# A two-helix minibinder against a nematode C-type lectin domain

The starting design was a 65-residue minibinder that laid two helices against a helix of its target, a C-type lectin domain-containing protein from Acrobeloides nanus. Its N-terminal loop reached across to neighbouring strands and loops. All structures described here were computed, and each verdict on binding came from a prediction about the interface rather than a measurement.

Target sequence: MFPLLLLPFIFSLSYSCPNGTFSSSLNTSICYTVLEGAAGKHSWYDGEALCQVQFNGHLASVPNAFLNNFLNGYLDATQSKTHYWIGGTTTTASNASWTWTDGTPFTYTNWEFGDPGTGPYYCTYLEVPEALWGSPYCSYSSSSYAFLCEFLNTNN

Starting binder sequence: QALLKPKGSGPSTADAYERLKQFLDRMKQISDAAENGDDDDDDDEEIEEAYHEAFQDFQESYLSQ

Backbone model:
């Protein structure tokens, strides 16, 4: 009994994300955090740049339904914004195809009816609590939008 | 989630934040100019191209460090 209690504590400490950030039990090597832009700086471009510089990360990829539901549930429980920029975009591929900025294959989708947009300059948000994705222009800027960043868990 | 970089693997912190500040200010300048301009569809595509070019310049400068 006694030695087994120490092992769970050790594993938990090894996988903890920094204070103010969180992880999914699906992959504890990745941490997430919510950022907000300054006035007039709420676009997808602003968010991707912020995630890259502040965390060496990206706007989050959402590769499956379990992660989509986890992120939606966590954001609904902890945050007040309804729209969260995530890493899907048509602005980086030469043929305007959808990609995740972190290089994850863009195979799973959860588009709202009428989405996605086609052509260049479209980007993705996660709408909370609906768990659906929208695809406005990447330049769209509203203070109701926040940024969902992902980054590697490099905890000590 | 395939290509995440470890924290601290990019450019020096001071250089990275200076490039970020310049980029975010450029993005706001484009946004402010768009609010003062004509609202027709041709203006919208020119504005989107301006945002895209600013972001590509940022990516090139950030990744080259």
């Amino acid at each position: 009994m006694f030695p087994l209690l120490l092992l769970p504590f050790i594993f938990s400490l090894s996988y903890s994300c920094p204070n103010g950030t969180f992880s999914s039990s699906l992959n504890t090597s990745i941490c997430y955090t919510v950022l907000e832009g300054a006035a007039g700086k709420h676009s997808w471009y602003d968010g991707e740049a912020l995630c890259q510089v502040q965390f060496n990360g990206h706007l989050a990829s959402v590769p499956n339904a379990f992660l989509n539901n986890f992120l939606n549930g966590y954001l609904d429980a902890t945050q007040s914004k309804t729209h969260y920029w995530i890493g899907g975009t048509t602005t980086t591929a030469s043929n305007a195809s959808w990609t995740w900025t972190d290089g994850t294959p863009f195979t799973y989708t959860n588009w709202e009816f009428g989405d996605p947009g086609t052509g260049p300059y479209y980007c993705t948000y996660l709408e909370v609590p609906e768990a659906l994705w929208g695809s406005p222009y990447c330049s769209y800027s509203s203070s109701s939008y926040a940024f969902l960043c992902e980054f590697l868990n490099t905890n000590n | 989630q395939a290509l995440l970089k470890p924290k601290g693997s990019g450019p020096s912190t001071a250089d990275a934040y200076e490039r970020l500040k310049q980029f975010l200010d450029r993005m706001k300048q484009i946004s402010d100019a768009a609010e003062n301009g004509d609202d027709d569809d041709d203006d919208d595509e020119e504005i989107e191209e301006a945002y895209h070019e600013a972001f590509q310049d940022f990516q090139e400068s950030y990744l080259s460090q």

The binder's Leu20, Phe23, Met27, Tyr51, Phe55 and Phe58 covered a largely nonpolar patch around target Tyr45, Ala49 and Val53. At one edge, binder Asp25 formed a salt bridge with target Lys41; at the other, binder Gln59 and Tyr62 hydrogen-bonded to target Gln52.

Each variant was compared with the template, the best design up to that point, which was initially the starting design. Residues belong to the binder unless marked as the target's.

## The helical face around target Tyr45

The first variant combined P6L, E48R and Y51F and was predicted to be severely damaging. In the template, the Pro6 backbone hydrogen-bonded to target Asn56, Glu48 lay against target Tyr121 and Tyr137 while hydrogen-bonding to target Ser139, and Tyr51 touched target Tyr45 and Ser139. The variant could not be placed reliably. Reversing a charge and removing a hydroxyl beside the same serine may have disturbed that corner, although the loss of the rigid proline could also have mattered.

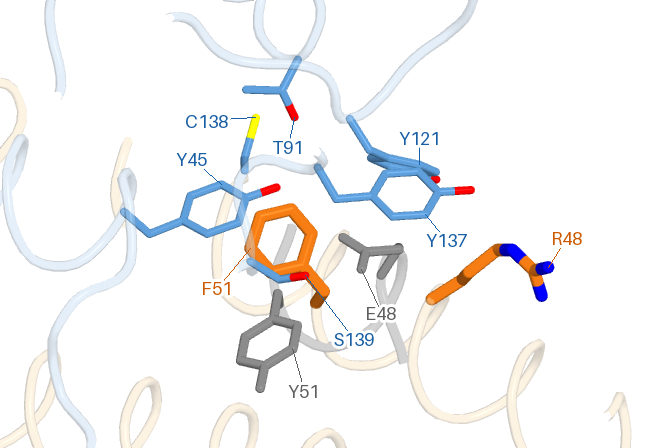
E48R and Y51F overlaid on the template's pose near target Tyr45, Tyr121, Tyr137 and Ser139, with old side chains gray, new ones orange and target residues blue. Here and below, any dashes link polar atoms that lie close in one sampled model; the text counts only contacts that most of the models share.

With A2L, M27F and Y51N, the binder was far less likely to bind, by the model, and its position became uncertain. Ala2 had made a backbone hydrogen bond to target Thr104, while Met27 and Tyr51 both rested on target Tyr45. A rigid ring in place of flexible methionine, together with a small amide in place of tyrosine, plausibly spoiled the fit around that target residue.

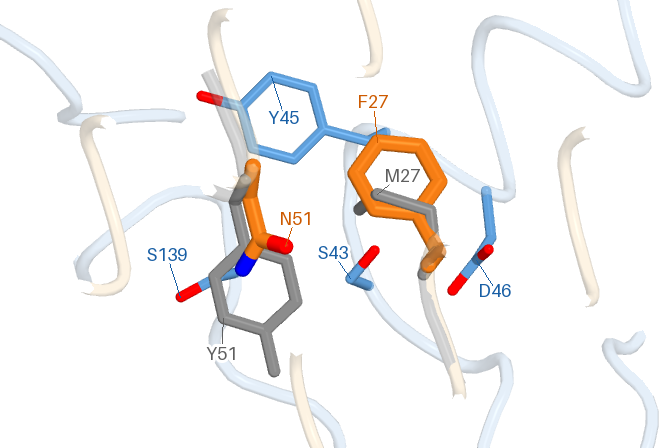
Y51N and M27F beside target Tyr45, Asp46 and Ser139.

F23Y, L24E and H52N together were predicted to do heavy damage. Phe23 had covered target Tyr45 and Ala49, Leu24 had lain against target Lys41 and Asp46, and His52 had touched target Tyr121 and hydrogen-bonded to the backbone of target Thr91. No dependable binding geometry emerged. Glutamate brought a negative charge close to target Asp46, a possible source of repulsion, but its effect could not be separated from the others.

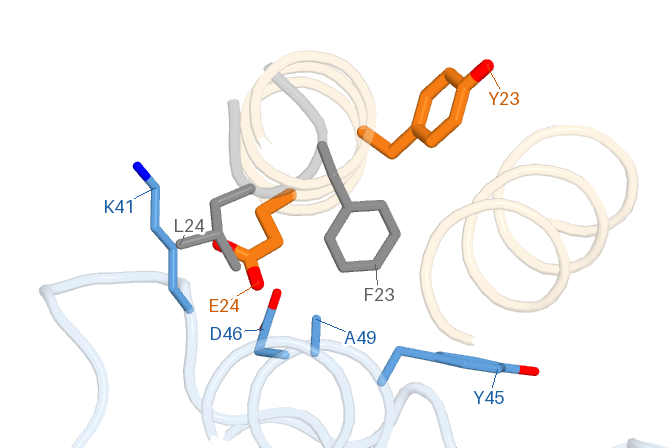
L24E and F23Y superimposed on the template's pose beside target Lys41, Tyr45, Asp46 and Ala49.

A variant carrying K5N, F23Y and Y62F was less likely to bind, by the model. The new Tyr23 hydrogen-bonded to target Asp46 and the neighbouring backbone, but Asp25 lost its salt bridge, Lys28 left target Lys41, and Leu24 left target Asp46. Phe62, lacking a hydroxyl, gave up the hydrogen bonds to target Gln52 and Asn56 and kept only target Val53. Asn5 lost the faint contacts that lysine had made. New hydrogen bonds at one position evidently need not improve the whole interface.

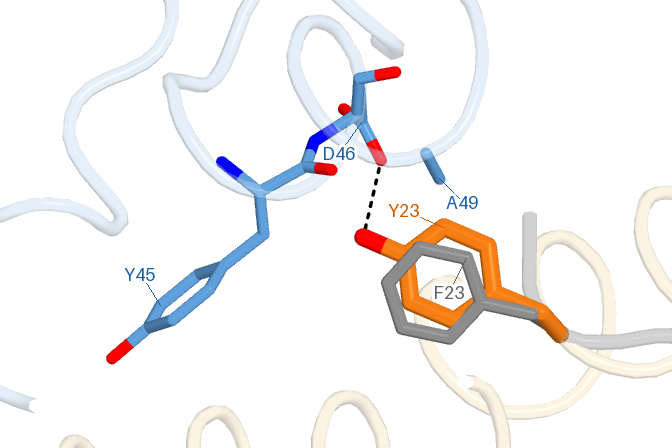
F23Y next to target Tyr45, Asp46 and Ala49.

## The flanks at target Lys41 and Val53

The model rated the combination of P6V, K28R and F58L as very damaging and could not settle on a pose. Arginine preserved the positive charge of Lys28, which had lain against target Lys41, while valine removed the proline beside target Asn56. Phe58 had spanned target Ala49 and Val53, and the smaller leucine may have left that surface poorly covered.

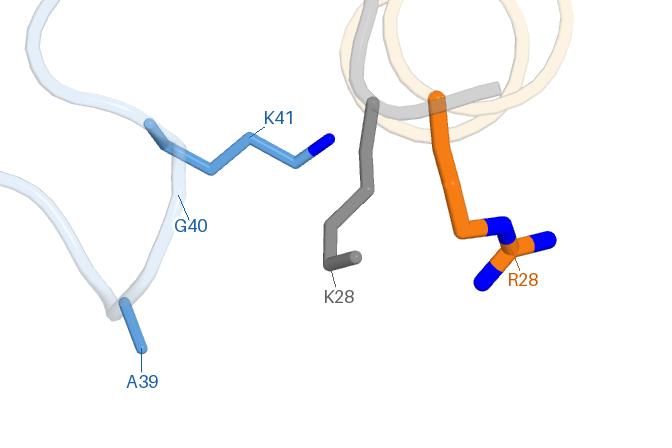
K28R near target Ala39, Gly40 and Lys41.

Pairing K28L with F58L was predicted to be damaging. Leu28 settled against target Gly40 and Lys41, but Leu58 only grazed target Ala49 and no longer reached target Val53. Leu20 also lost target Leu50, and Tyr62 drew away from target Gln52. These losses clustered around the site vacated by the phenyl ring, suggesting that it had supported its neighbours as well as touching the target.

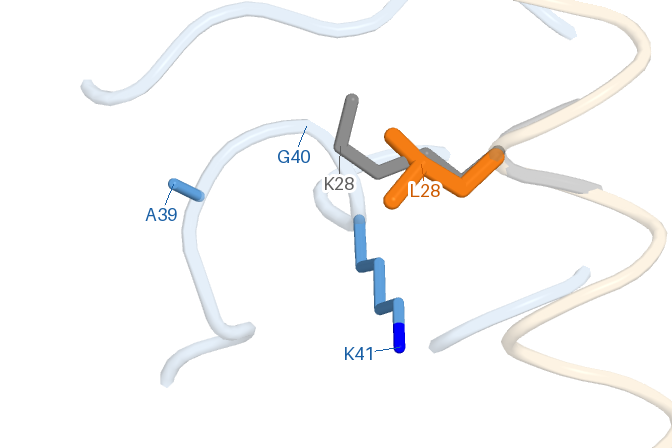
K28L alongside target Ala39, Gly40 and Lys41.

A16F, L24A and F58L made binding much less likely, by the model, leaving no trustworthy complex to inspect. Ala16 had only brushed target Val53. Phenylalanine added bulk there, while the other replacements trimmed the side chains that had met target Lys41 and Asp46 on one flank and target Ala49 and Val53 on the other. Extra nonpolar bulk at position 16 apparently did not compensate.

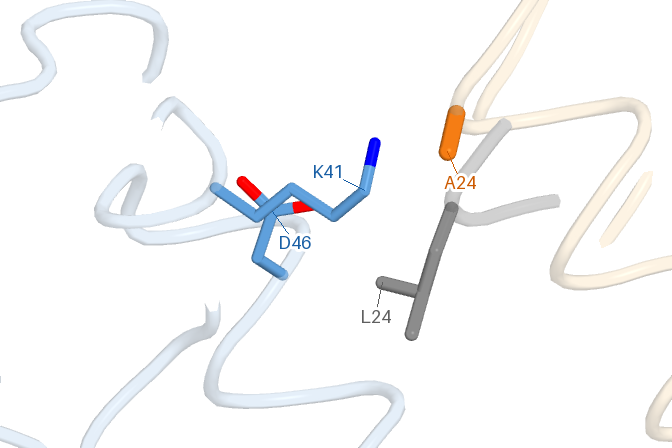
L24A beside target Lys41 and Asp46.

## The N-terminal loop and the target's strands

For L4Y, F55M and Q59E, the prediction was severe damage, with no well-defined placement. Leu4 had nestled among target Ile30, Glu150, Phe151 and Leu152, where tyrosine may have been too large. Methionine removed the Phe55 ring from target Trp44, Tyr45 and Glu48. Glutamate put a charge on the hydrogen-bonding partner of target Gln52. Any of these could have contributed.

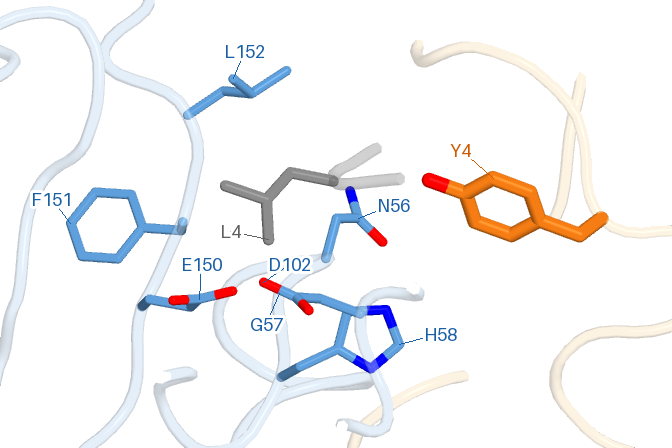
L4Y modelled on the template's pose near target Asn56, Asp102, Glu150, Phe151 and Leu152.

The replacements L4W, G10A and A16K lowered the modelled likelihood of binding. Trp4 made no lasting contact with the target, which suggested that the indole could not use the site leucine had occupied. Ala10 lost the light touch of glycine on target Asn56, and Lys16, like alanine before it, merely skimmed target Val53.

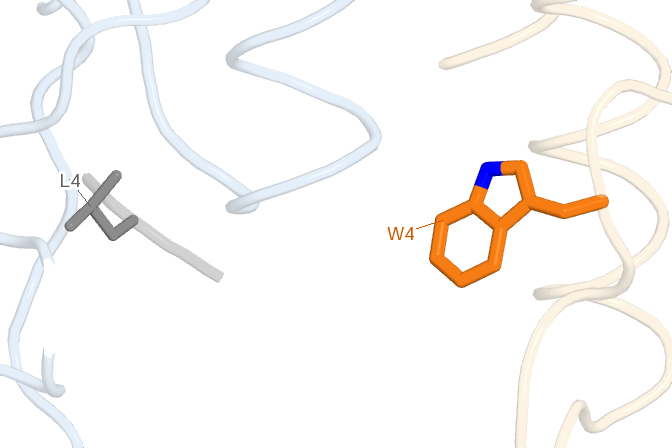
L4W with the template binder overlaid on the variant's pose, where no target residue is near enough to be drawn.

## Charge and polarity along the helices

Introducing R19A, K28L and E49A was predicted to be advantageous, and this variant became the template. Position 19 had no persistent target contact before or after, and position 49 stayed at the fringe of target Tyr121. Leu28 lay against target Lys41 as lysine had, while Gln1 gained contacts with target Ser61 and Asp102.

These small changes did not clearly explain the gain. Removing a positive charge beside target Lys41 may have helped, as may the tendency of alanine to form helices. Since K28L appeared in this variant too, the earlier loss with K28L and F58L pointed more towards F58L.

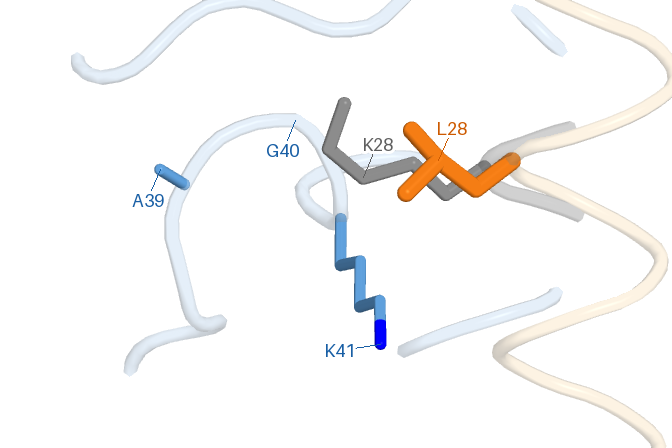
K28L with target Ala39, Gly40 and Lys41 around it.

Against the new template, Y17R with F23N was far less likely to bind, by the model, and yielded no credible pose. Tyr17 had rested on target Val53 and Gln54, and Phe23 on target Tyr45 and Ala49. Exchanging both rings for charged or polar groups probably removed much of the cover over the target's nonpolar patch.

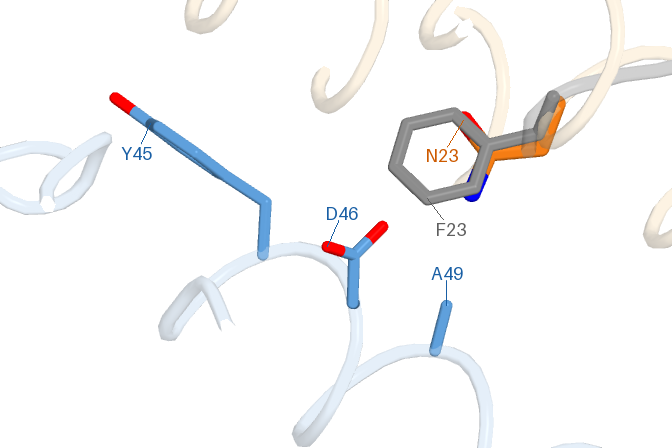
F23N facing target Tyr45, Asp46 and Ala49.

The set L24E, D25Y and M27H was predicted to be highly damaging. Glu24 formed a salt bridge with target Lys41 but no longer touched target Asp46, and Tyr25 lost the original bridge without finding another partner. His27 hydrogen-bonded to target Asp46 instead of resting on target Tyr45. Phe55 gained target Ala49, while Gln1 stopped leaning on target Asp102. The new polar interactions seemed a poor exchange for nonpolar packing, perhaps because polar groups must shed water to enter an interface.

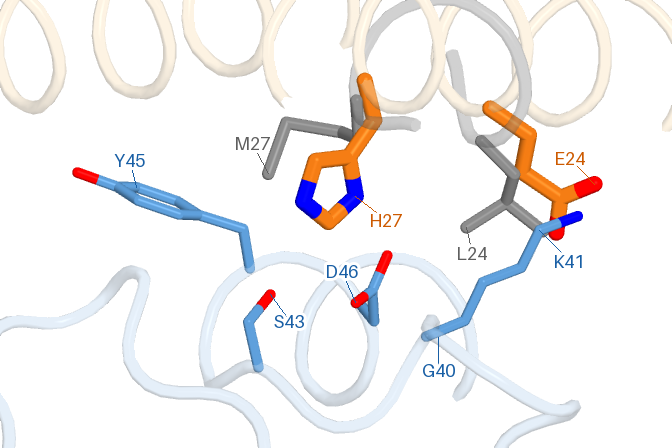
M27H and L24E near target Lys41, Tyr45 and Asp46.

## The loop and the rim of the interface

P6M and H52Y were predicted to be tolerated, with no clear gain, so the template was kept. Tyr52 lay against target Thr91 and Tyr121 much as histidine had, consistent with a site that accepts either ring. Met6 lost the backbone hydrogen bond to target Asn56, and Gln1 let go of target Ser61 and Asp102. These loop contacts, and the proline itself, therefore appeared dispensable in this setting.

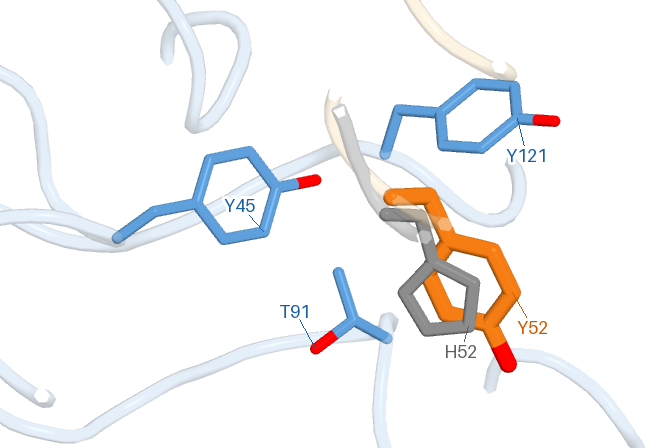
H52Y beside target Tyr45, Thr91 and Tyr121.

Combining L3V, A16S and F58A sharply reduced the predicted likelihood of binding, and the binder could not be positioned with certainty. Leu3 had touched target Asp102 and Gly103, with a backbone hydrogen bond to the former, and Ala16 had been marginal. Cutting Phe58 down to a methyl group beside target Ala49 and Val53 seemed the likeliest cause, in keeping with the variants that carried leucine there.

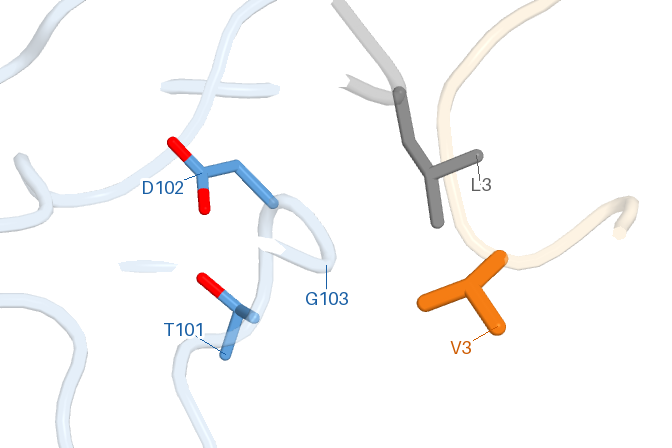
L3V placed on the template's pose next to target Thr101, Asp102 and Gly103.

With A2I and Y62L, the binder was more likely to bind, by the model, and both replacements passed into the template. The pose shifted. Position 2 exchanged its backbone hydrogen bond with target Asp102 for one with target Thr92, against which the isoleucine also lay. Leu4 now met target Thr92 and Thr101, and Gln1 left target Ser61 and Asp102.

Leu62 kept contact with target Val53 but released target Gln52, whose backbone now took a hydrogen bond from Lys5. The smaller side chain may have made room for the loop to settle differently, although neither replacement was tested alone.

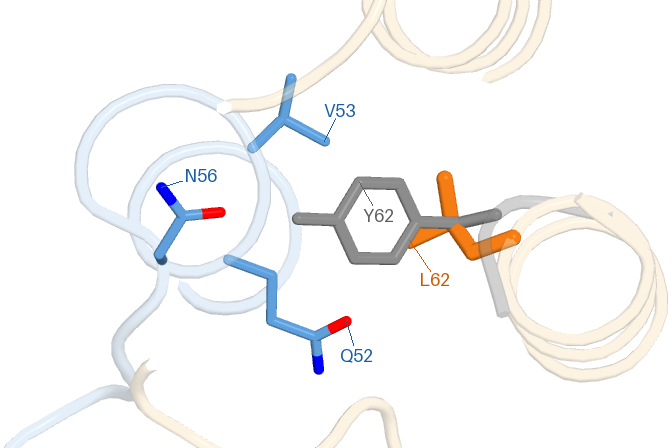
Y62L near target Gln52, Val53 and Asn56.

The model judged L3N, A16N and L28D to be tolerated, roughly level with the template, and they were not carried forward. Position 3 no longer held the target with either side chain, and position 16 stayed on the margin of target Val53. Asp28 traded leucine's packing against target Gly40 and Lys41 for a salt bridge to that lysine. Leu24 gained a backbone hydrogen bond to target Lys41 but left target Asp46, and Lys5 lost target Gln52. The gains and losses may simply have cancelled.

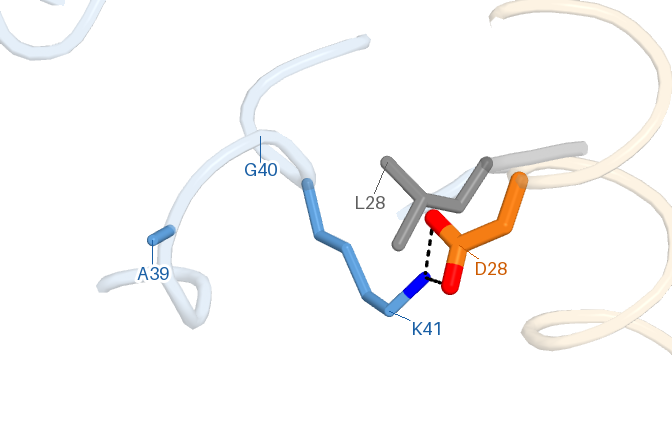
L28D next to target Ala39, Gly40 and Lys41.

## What the target wants from a binder

The best design overall carried A2I, R19A, K28L, E49A and Y62L. It had a confidently modelled interface and was predicted to be more likely to bind than the starting design.

Final binder sequence: QILLKPKGSGPSTADAYEALKQFLDRMLQISDAAENGDDDDDDDEEIEAAYHEAFQDFQESLLSQ

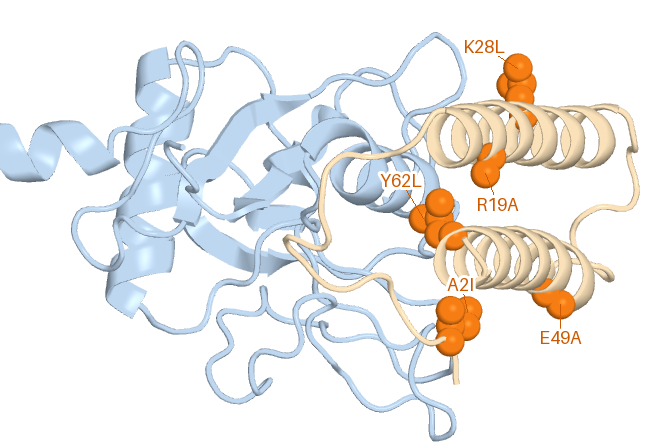
The final complex, with the target pale blue, the binder pale orange and the side chains that differ from the start shown as orange spheres.

The predictions favored broad, largely nonpolar cover of the target helix. Phe23, Met27, Tyr51 and Phe55 surrounded target Tyr45, while Tyr17, Leu20, Phe58 and Leu62 gathered around target Val53, and Leu24 lay against target Lys41 and Asp46. Every variant that altered position 23, 24, 27, 51 or 58 fared worse. Because replacements always came in groups, this was evidence for preserving the patch as a whole more than for any single residue.

The rim allowed more choice. The model accepted leucine or aspartate at position 28, both free of positive charge beside target Lys41, and histidine or tyrosine at position 52. The best design kept polar partners at the edges: Asp25 for target Lys41, Glu48 for target Ser139 and Gln59 for target Gln52. Its loop used Ile2 and Leu4 against target Thr92, and Lys7 in salt bridges with target Asp102 and Glu150.

The predictions argued against shrinking Phe58 or Leu24, placing a large aromatic side chain at position 4, and trading the nonpolar packing of the first helix for new hydrogen bonds or salt bridges.